Engineer: The target is a bacteriocin transport accessory protein from Facklamia, and the binder is a nanobody.

The target sequence is MTTENEFLQIAEASFQAVDAEQAQALLDKKAGDLIFVARETCPYCRKFIKRLAKTTEEHSIPVYFLHSQVDDPAQSEATQALRDRYDLKTVPSLIYQDQEGVHTVSDSSMKPEDILAFLNR

The starting nanobody is EVQLVESGGGLVQPGGSLRLSCAASGFTSHAITMSWVRQAPGKGLEWVATIYIYINRTDYVDSVKGRFTISRDNAKKSLYLQMNSLRAEDTAVYYCARGGGYLKYDLYRGQGTLVTVSS

Predicted complex (target, then binder):
């Protein structure tokens, strides 16, 4: 079972952390940059992170990590505002924006092939 | 360019205290974890402490619990290790690192600062 500390260590090793402003900038570029929205206190996030990290690493897909709950109140509020804007009601969520629009999914049960299909890869 | 520079090491008697500092610069992404690790003469690297930045959580190897405190100055982006009740077995080169928890995900590590605990 992935612990909360293990989740954070995996995120550090495998993903590039961003704050809400940086996440919005990535989405605004419409370049398909993949953002993973999650937190260590969520058991589904802890189960999903290993599968996500392995799949994206094997396919050389960069992943940006937006921590859904942080101690800093201003950062927490900004992250919630982004989640509300894109209707990301639960964690874990994946989101990217390309020229065809915004793509989201909130499904921790996705297998590697489901993750790749979501990314259209 | 990422740079981690440790300071504050020195010679101290058993029972004494030292405060180590780590200046970090050049990171292009936010750190999730920062750690102190150490290497005693002729030994391998040993994890000492980790701070989880966004949630201000800390974790320590058992041998230093109650004696060492890891902390971070958010404004200066400096990492610290307060070492109290020092013992001879704490003698080592101390490194700060991004990552570096007990899962050994060392993304970056500095050049180190020597702590010698001796009578």
């Amino acid at each position: 079972m992935t612990t909360e500390n293990e989740f954070l260590q995996i995120a550090e090793a495998s993903f590039q952390a961003v704050d809400a402003e940086q996440a919005q900038a990535l989405l605004d570029k419409k370049a398909g940059d993949l953002i993973f929205v999650a937190r260590e206190t969520c058991p589904y996030c802890r189960k999903f992170i290993k599968r996500l990290a392995k799949t994206t690493e094997e396919h050389s897909i960069p992943v940006y990590f937006l921590h859904s709950q942080v101690d800093d109140p201003a950062q927490s509020e900004a992250t919630q505002a982004l989640r509300d804007r894109y209707d990301l009601k639960t964690v874990p969520s994946l989101i990217y924006q390309d020229q065809e629009g915004v793509h989201t999914v909130s499904d921790s049960s996705m297998k590697p092939e489901d993750i790749l299909a979501f990314l259209n890869r | 360019e990422v740079q981690l520079v440790e300071s504050g090491g020195g010679l101290v008697q058993p029972g004494g205290s030292l405060r180590l500092s780590c200046a970090a610069s050049g990171f292009t992404s936010h750190a999730i974890t920062m750690s102190w690790v150490r290497q005693a003469p002729g030994k391998g690297l040993e994890w000492v402490a980790t701070i989880y930045i966004y949630i201000n959580r800390t974790d320590y190897v058992d041998s230093v619990k109650g004696r060492f405190t890891i902390s971070r100055d958010n404004a200066k982006k400096s990492l610290y290790l307060q070492m109290n009740s020092l013992r001879a077995e704490d003698t080592a080169v101390y490194y700060c690192a991004r990552g570096g928890g007990y899962l050994k995900y060392d993304l970056y590590r500095g050049q180190g600062t020597l702590v010698t605990v001796s009578s």

Where is the site?

Analyst: It centres on the target's N-terminal helix, from Glu4 to Ala13, and extends to nearby loops and strand residues such as Phe65. Numbering runs sequentially along each chain, with no antibody scheme. All structures and binding changes here are computed predictions, unconfirmed by measurement.

Engineer: With the starting nanobody as the parent sequence, what does Ile32Leu in CDR1 do?

Analyst: Predicted affinity is about the same. Ile32 lies against target Leu8, Ala11, Glu12, Ala17 and Phe65, a largely hydrophobic patch. Leucine misses Leu8 but keeps the rest, including a backbone hydrogen bond to Glu12. The parent sequence stays.

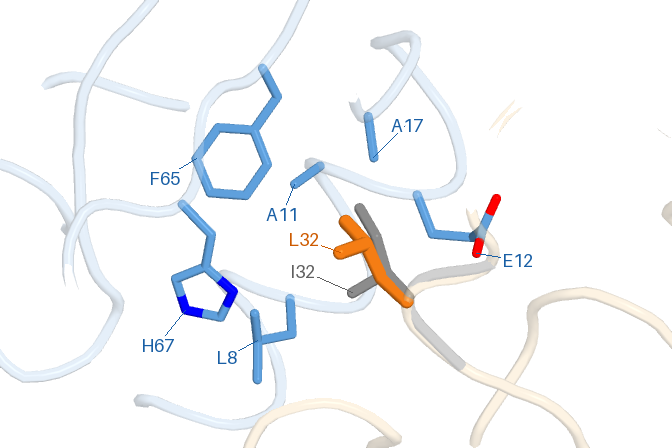
Ile32Leu near target Leu8, Ala17 and Phe65, with the old side chain gray, the new one orange and target residues blue. These views use one predicted model apiece and draw its polar contacts as dashes; the description keeps to bonds found in a majority of the models.

Engineer: And Ile32His?

Analyst: It is predicted to bind far worse. No reliable bound arrangement emerges, so there are no new contacts to compare. Since leucine is tolerated, the patch probably suits an aliphatic side chain better than a polar ring.

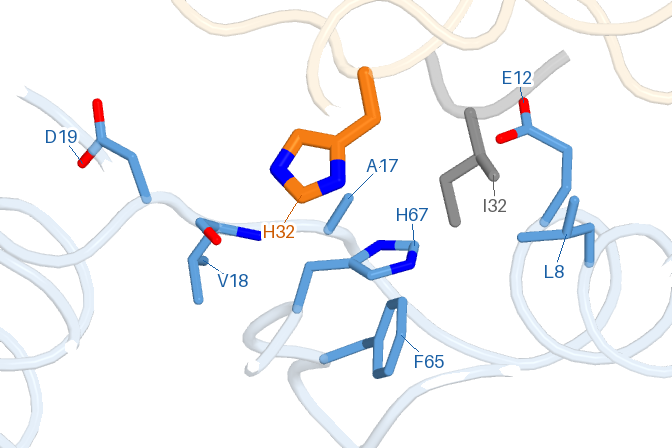
Ile32His near target Leu8, Glu12, Ala17 and Phe65.

Engineer: What about Leu103Gln in CDR3?

Analyst: Predicted binding is much weaker. Leucine rests against target Glu6 and Gln9, with a backbone hydrogen bond to Gln9. Glutamine only grazes Gln9, and a new contact between binder Tyr54 and target Ala17 apparently cannot compensate.

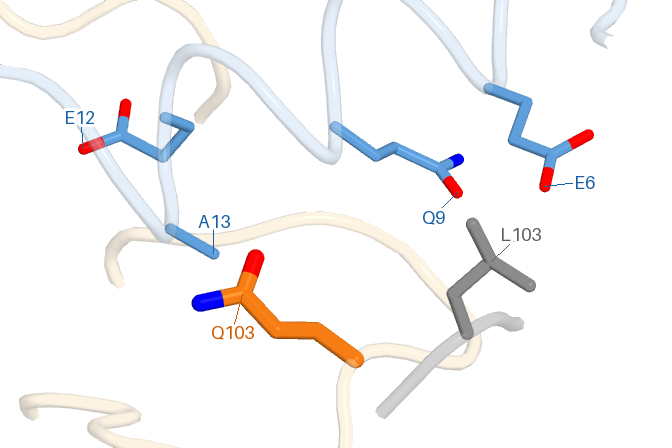
Leu103Gln beside target Glu6 and Gln9.

Engineer: How does His30Asn+Gly101Glu fare?

Analyst: Predicted affinity increases, and this becomes the parent sequence. In CDR1, Asn30 keeps histidine's contact with target Ala17 and hydrogen bond to Gln22, loses Val18, and adds a bond between its backbone and that of Ala17. In CDR3, glycine only brushes target Gln9, whereas Glu101 makes a backbone hydrogen bond to it and also bonds to Asn5. Binder Thr33 and Tyr102 gain helix contacts, though Leu103 loses one. The added hydrogen bonds plausibly help, but neither change can be credited alone.

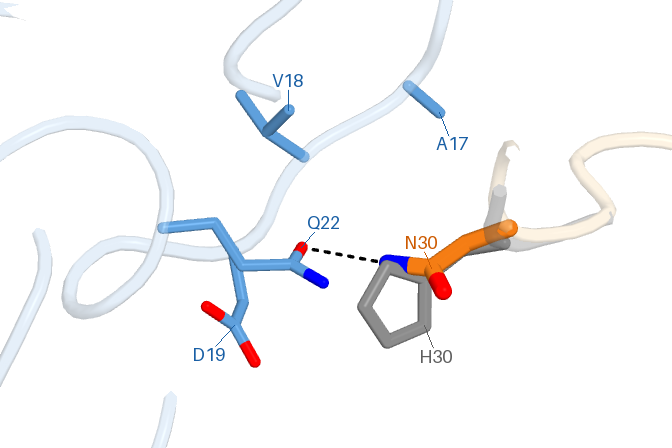
His30Asn beside target Ala17, Val18 and Gln22.

Engineer: What happens with Tyr102Ala in CDR3?

Analyst: The variant is predicted to bind worse. Tyrosine hydrogen-bonds to target Thr3 and covers Asn5, Glu6 and Gln9. Alanine seems too small to span that surface and scarcely reaches Gln9. Binder positions 101 and 102 both lose their backbone bonds to Gln9, although binder Tyr105 gains contact with it.

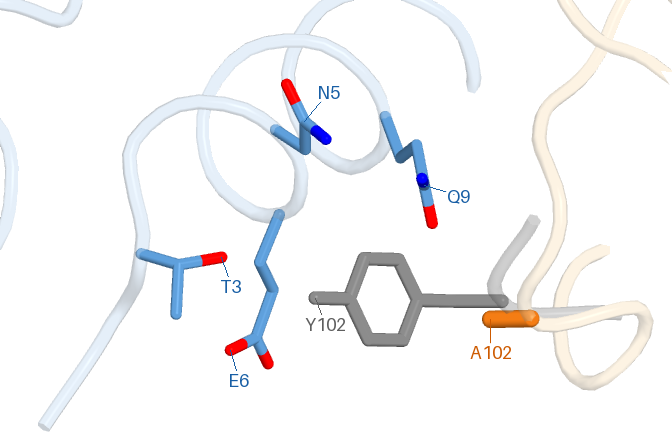
Tyr102Ala beside target Thr3, Asn5, Glu6 and Gln9.

Engineer: And Tyr52His+Tyr102Ser?

Analyst: Predicted affinity is far lower. In the parent sequence, Tyr52 of CDR2 sits against target Asn5 and Leu8 and hydrogen-bonds to Gln9, so both tyrosines hold the same helix. The variant cannot be placed with confidence. Shrinking both rings probably removes too much contact, but their shares are unknown.

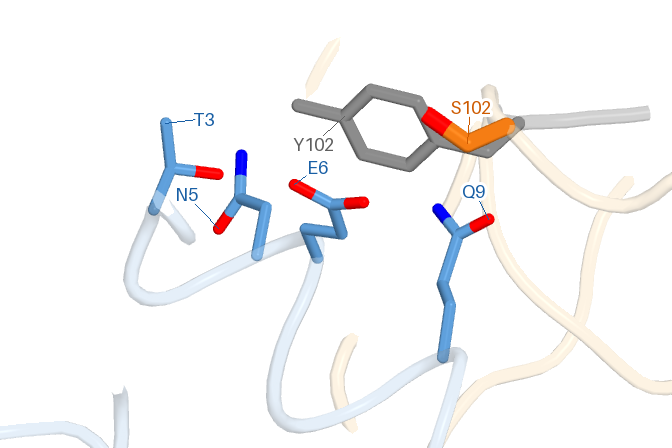
Tyr102Ser overlaid on the parent's pose, near target Thr3, Asn5, Glu6 and Gln9.

Engineer: What does Ser29Met+Tyr105Arg do?

Analyst: It is predicted to bind much worse. Ser29 in CDR1 touches target Gln16, while Tyr105 in CDR3 hydrogen-bonds to target Glu6 and lies against Ile10. Neither replacement holds a lasting contact, even though arginine could in principle pair with a glutamate. Binder Asn30 also loses its backbone bond to target Ala17. Either change, or both, could be responsible.

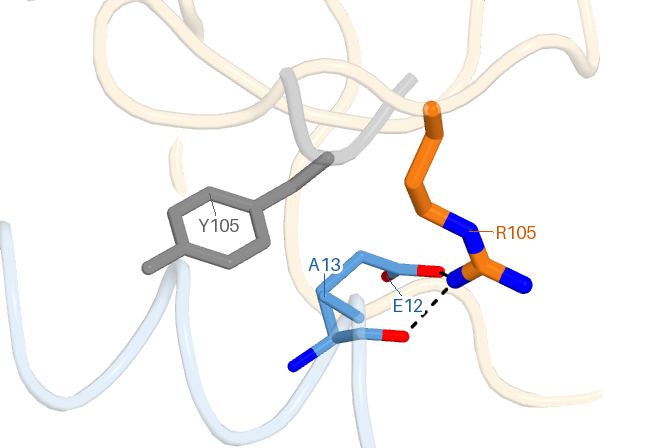
Tyr105Arg near target Glu12 and Ala13, with the parent overlaid on the variant's pose.

Engineer: How about Thr33Phe in CDR1?

Analyst: Predicted affinity decreases. Phenylalanine keeps threonine's contacts with target Leu8 and Gln9, but meets Glu12 without the backbone hydrogen bond. Binder Tyr52 loses its hold on target Asn5 and Gln9, and binder Arg57 its salt bridge to target Glu4. The bulky ring may displace CDR2.

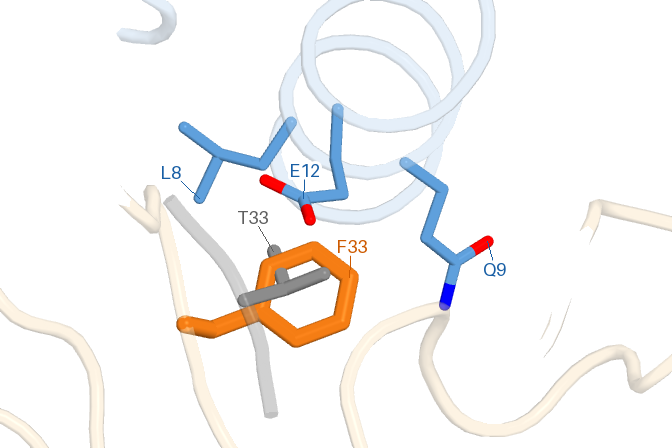
Thr33Phe beside target Leu8, Gln9 and Glu12.

Engineer: And Tyr52Leu?

Analyst: Predicted binding is far weaker. Leucine retains target Leu8 but loses Asn5, and it has no hydroxyl to bond with Gln9. Binder Ile32 and Thr33 also come away from Leu8, suggesting that the tyrosine helps seat CDR1 as well.

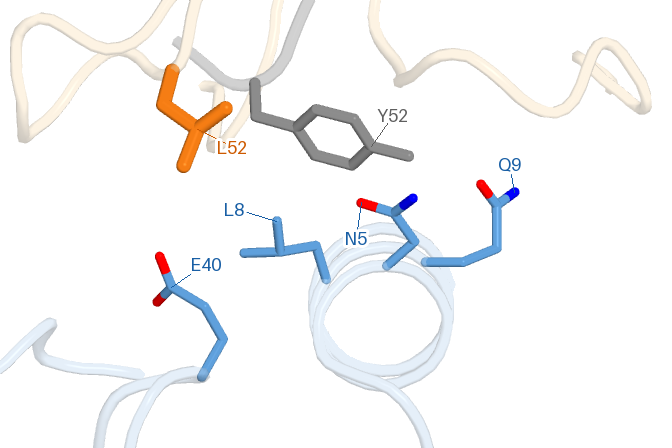
Tyr52Leu beside target Asn5, Leu8 and Gln9.

Engineer: What about Thr50Asn in CDR2?

Analyst: This variant is predicted to bind far worse. Threonine only skims target Gln9, and asparagine makes no consistent contact, so direct contacts hardly explain the size of the effect. It may be indirect, since binder Ser29, Asn30 and Thr33 lose interactions with target Gln16, Gln22 and Leu8, respectively.

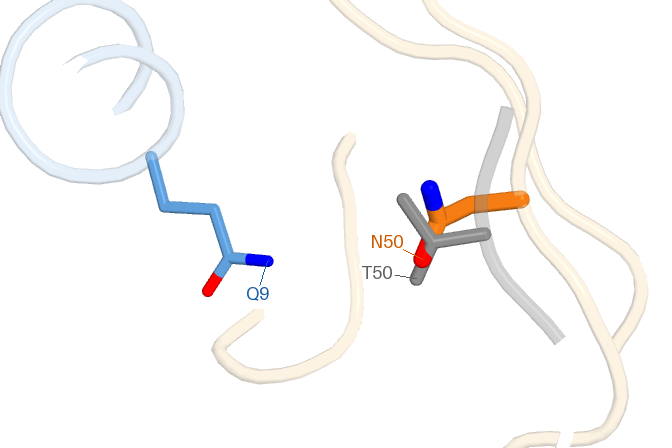
Thr50Asn near target Gln9.

Engineer: What does Asp106Leu in CDR3 do?

Analyst: Predicted binding is stronger, so the change joins the parent sequence. Neither residue has a stable target contact. Elsewhere, hydrogen bonds appear from binder Thr33 and the Gly100 backbone to target Gln9, and from binder Asp59 to target Asn5. Leucine may alter how the loop sits, or removing a negative charge may help near this acidic helix.

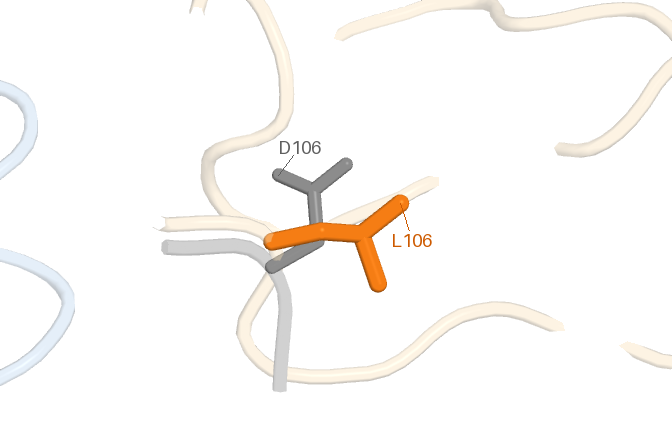
Asp106Leu, with no target residue close enough to show.

Engineer: How does Asn30Phe+Thr33His fare?

Analyst: Predicted affinity decreases sharply. In the parent sequence, Asn30 hydrogen-bonds to target Ala17 and Gln22, and Thr33 to target Gln9 and Glu12. The variant has no dependable docked structure. Two rings may crowd places suited to small polar residues, though their effects cannot be separated.

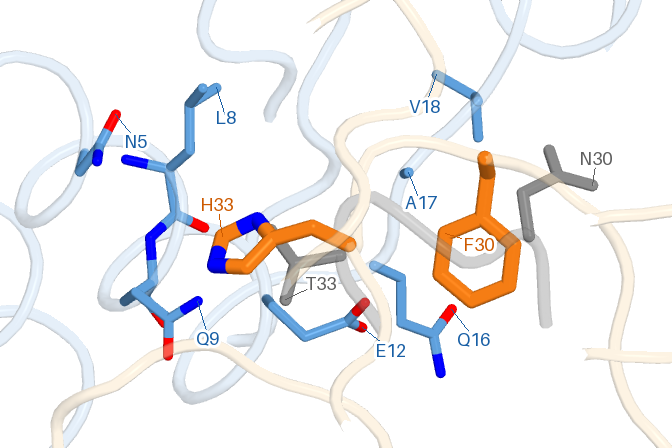
Asn30Phe+Thr33His overlaid on the parent's pose, near target Leu8, Gln9, Glu12 and Ala17.

Engineer: And Ile55Asn in CDR2?

Analyst: It is predicted to bind worse. Isoleucine lightly touches target Leu8, Glu40, His67, Gln69 and Asp71, while asparagine settles against Asp71 alone. Some contacts form elsewhere, but binder Tyr52 loses its bond to target Gln9, and binder Arg57 its salt bridge to target Glu4. Isoleucine may help position the loop.

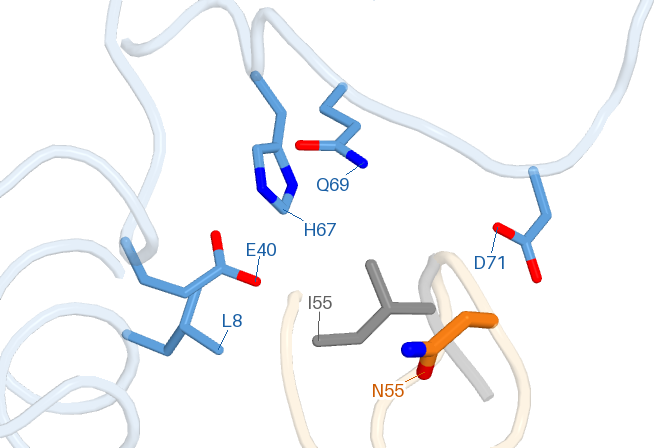
Ile55Asn among target Leu8, Glu40, His67, Gln69 and Asp71.

Engineer: What about Ile55Arg+Glu101Gln?

Analyst: Predicted affinity is lower. Arg55 replaces isoleucine's light contacts with salt bridges to target Glu40 and Asp71. However, Gln101 hardly meets target Asn5, whereas glutamate bonds to both Asn5 and Gln9. Binder Thr33 and Tyr52 also lose their bonds to Gln9. The losses at the helix seem to outweigh the new salt bridges, with neither change isolated.

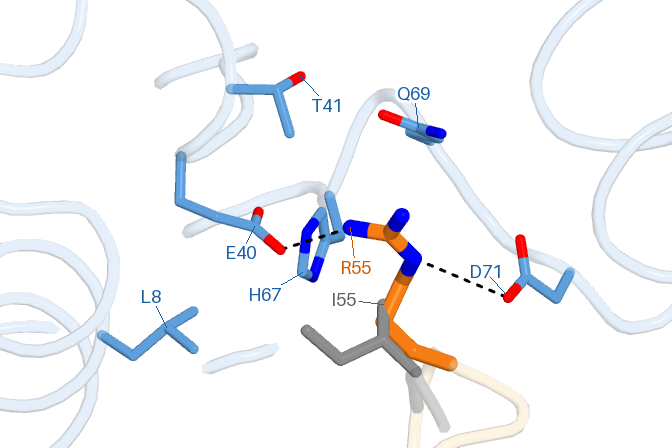
Ile55Arg near target Glu40, Gln69 and Asp71.

Engineer: What does Ile32Leu do in the current parent sequence?

Analyst: Predicted binding is again essentially unchanged. Leucine gives up target Leu8 and preserves the remaining contacts, so the patch appears to accept either shape. Ile32 stays.

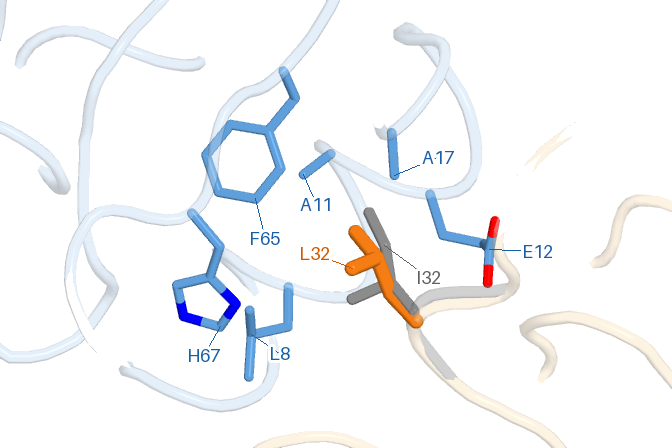
Ile32Leu near target Leu8, Ala11, Ala17 and Phe65.

Engineer: And Tyr105Lys?

Analyst: The variant is predicted to bind worse. Tyr105 now lies along target Glu6, Gln9, Ile10 and Ala13 and hydrogen-bonds to Glu6. Lysine keeps none of this, and the three hydrogen bonds that accompany Asp106Leu disappear, despite some added CDR2 packing. A flexible, charged chain seems a poor substitute for the broad ring.

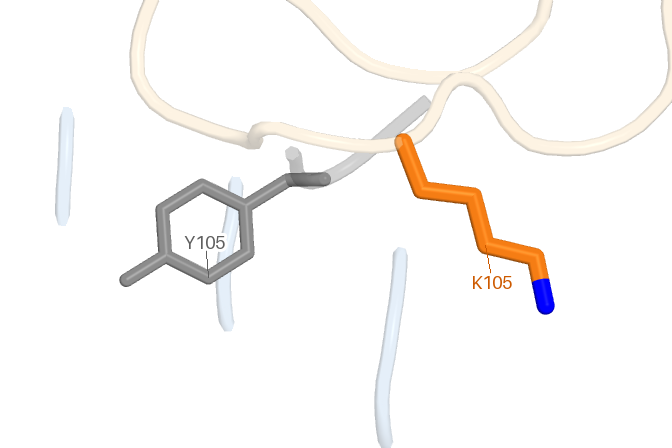
Tyr105Lys, with the parent overlaid on the variant's pose and no target residue close enough to show.

Engineer: How about Ile55Asn+Gly99Ala?

Analyst: Predicted binding is much weaker. Gly99 in CDR3 just reaches target Gln9 and Glu12, and the variant's placement is too uncertain to give contacts. Ile55Asn alone costs less, which suggests that alanine adds to the penalty, perhaps through crowding or a backbone shape that needs glycine.

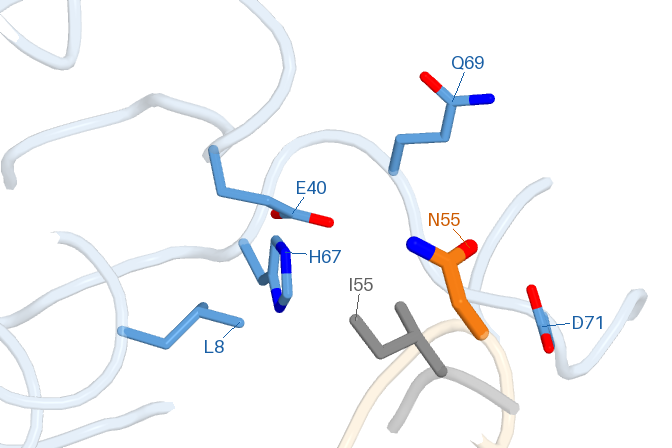
Ile55Asn overlaid on the parent's pose, near target Leu8, Glu40 and Asp71.

Engineer: What does Leu107Arg in CDR3 do?

Analyst: Predicted affinity is higher, and the change is carried forward. Both residues rest against target Ala13. Binder Tyr52 gains a hydrogen bond to target Asn5, and binder Glu101 trades packing for another bond to target Gln9, while binder Thr33 loses its own. Positive charge may suit the acidic helix, but Arg107 shows no salt bridge.

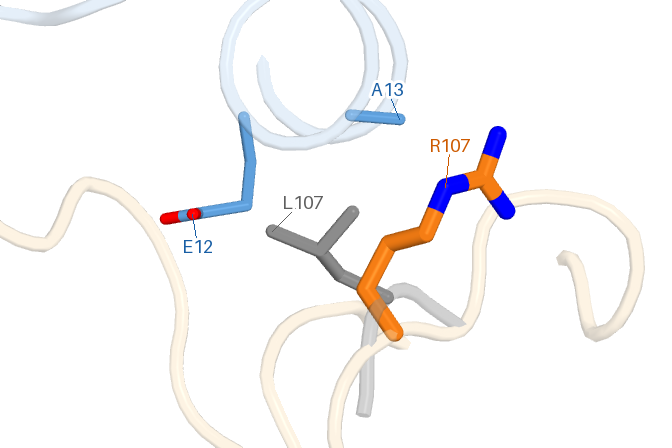
Leu107Arg beside target Glu12 and Ala13.

Engineer: Which variant ranks highest overall?

Analyst: The one carrying His30Asn+Gly101Glu+Asp106Leu+Leu107Arg, which is predicted to bind far better than the starting nanobody, with a confidently modelled interface.

Its sequence is EVQLVESGGGLVQPGGSLRLSCAASGFTSNAITMSWVRQAPGKGLEWVATIYIYINRTDYVDSVKGRFTISRDNAKKSLYLQMNSLRAEDTAVYYCARGGEYLKYLRYRGQGTLVTVSS

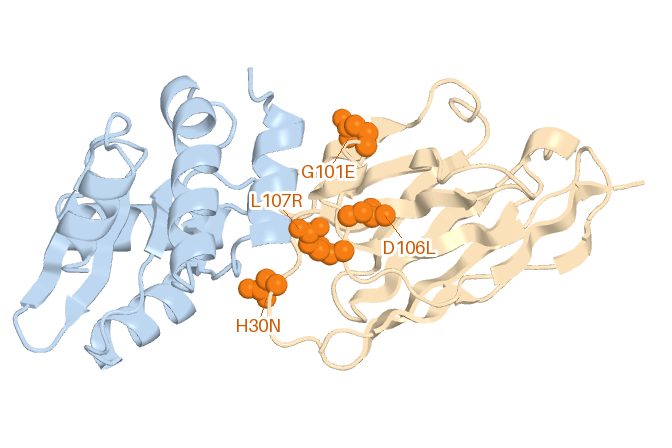
The final complex, with the target pale blue, the binder pale orange and side chains that differ from the start as orange spheres.

Engineer: So what does this target want from a binder?

Analyst: The predictions favor close packing on its N-terminal helix, with hydrogen bonds converging on target Asn5 and Gln9. On the binder, that means tyrosines at 52, 102 and 105, and isoleucine or leucine at 32 for the hydrophobic patch. Binder Arg57 and Arg98 supply salt bridges to target Glu4 and Glu12. Also favored in the binder are Asn30 together with Glu101, threonine at 33, and leucine and arginine at 106 and 107, which may act indirectly.

They disfavor histidine at 32, a bulky ring at 33, glutamine at 103 and replacing those tyrosines. Lightly contacting binder residues such as Thr50, Ile55 and probably Gly99 are also best kept, and new salt bridges at the edge of the site do not appear worth losing hydrogen bonds to the helix.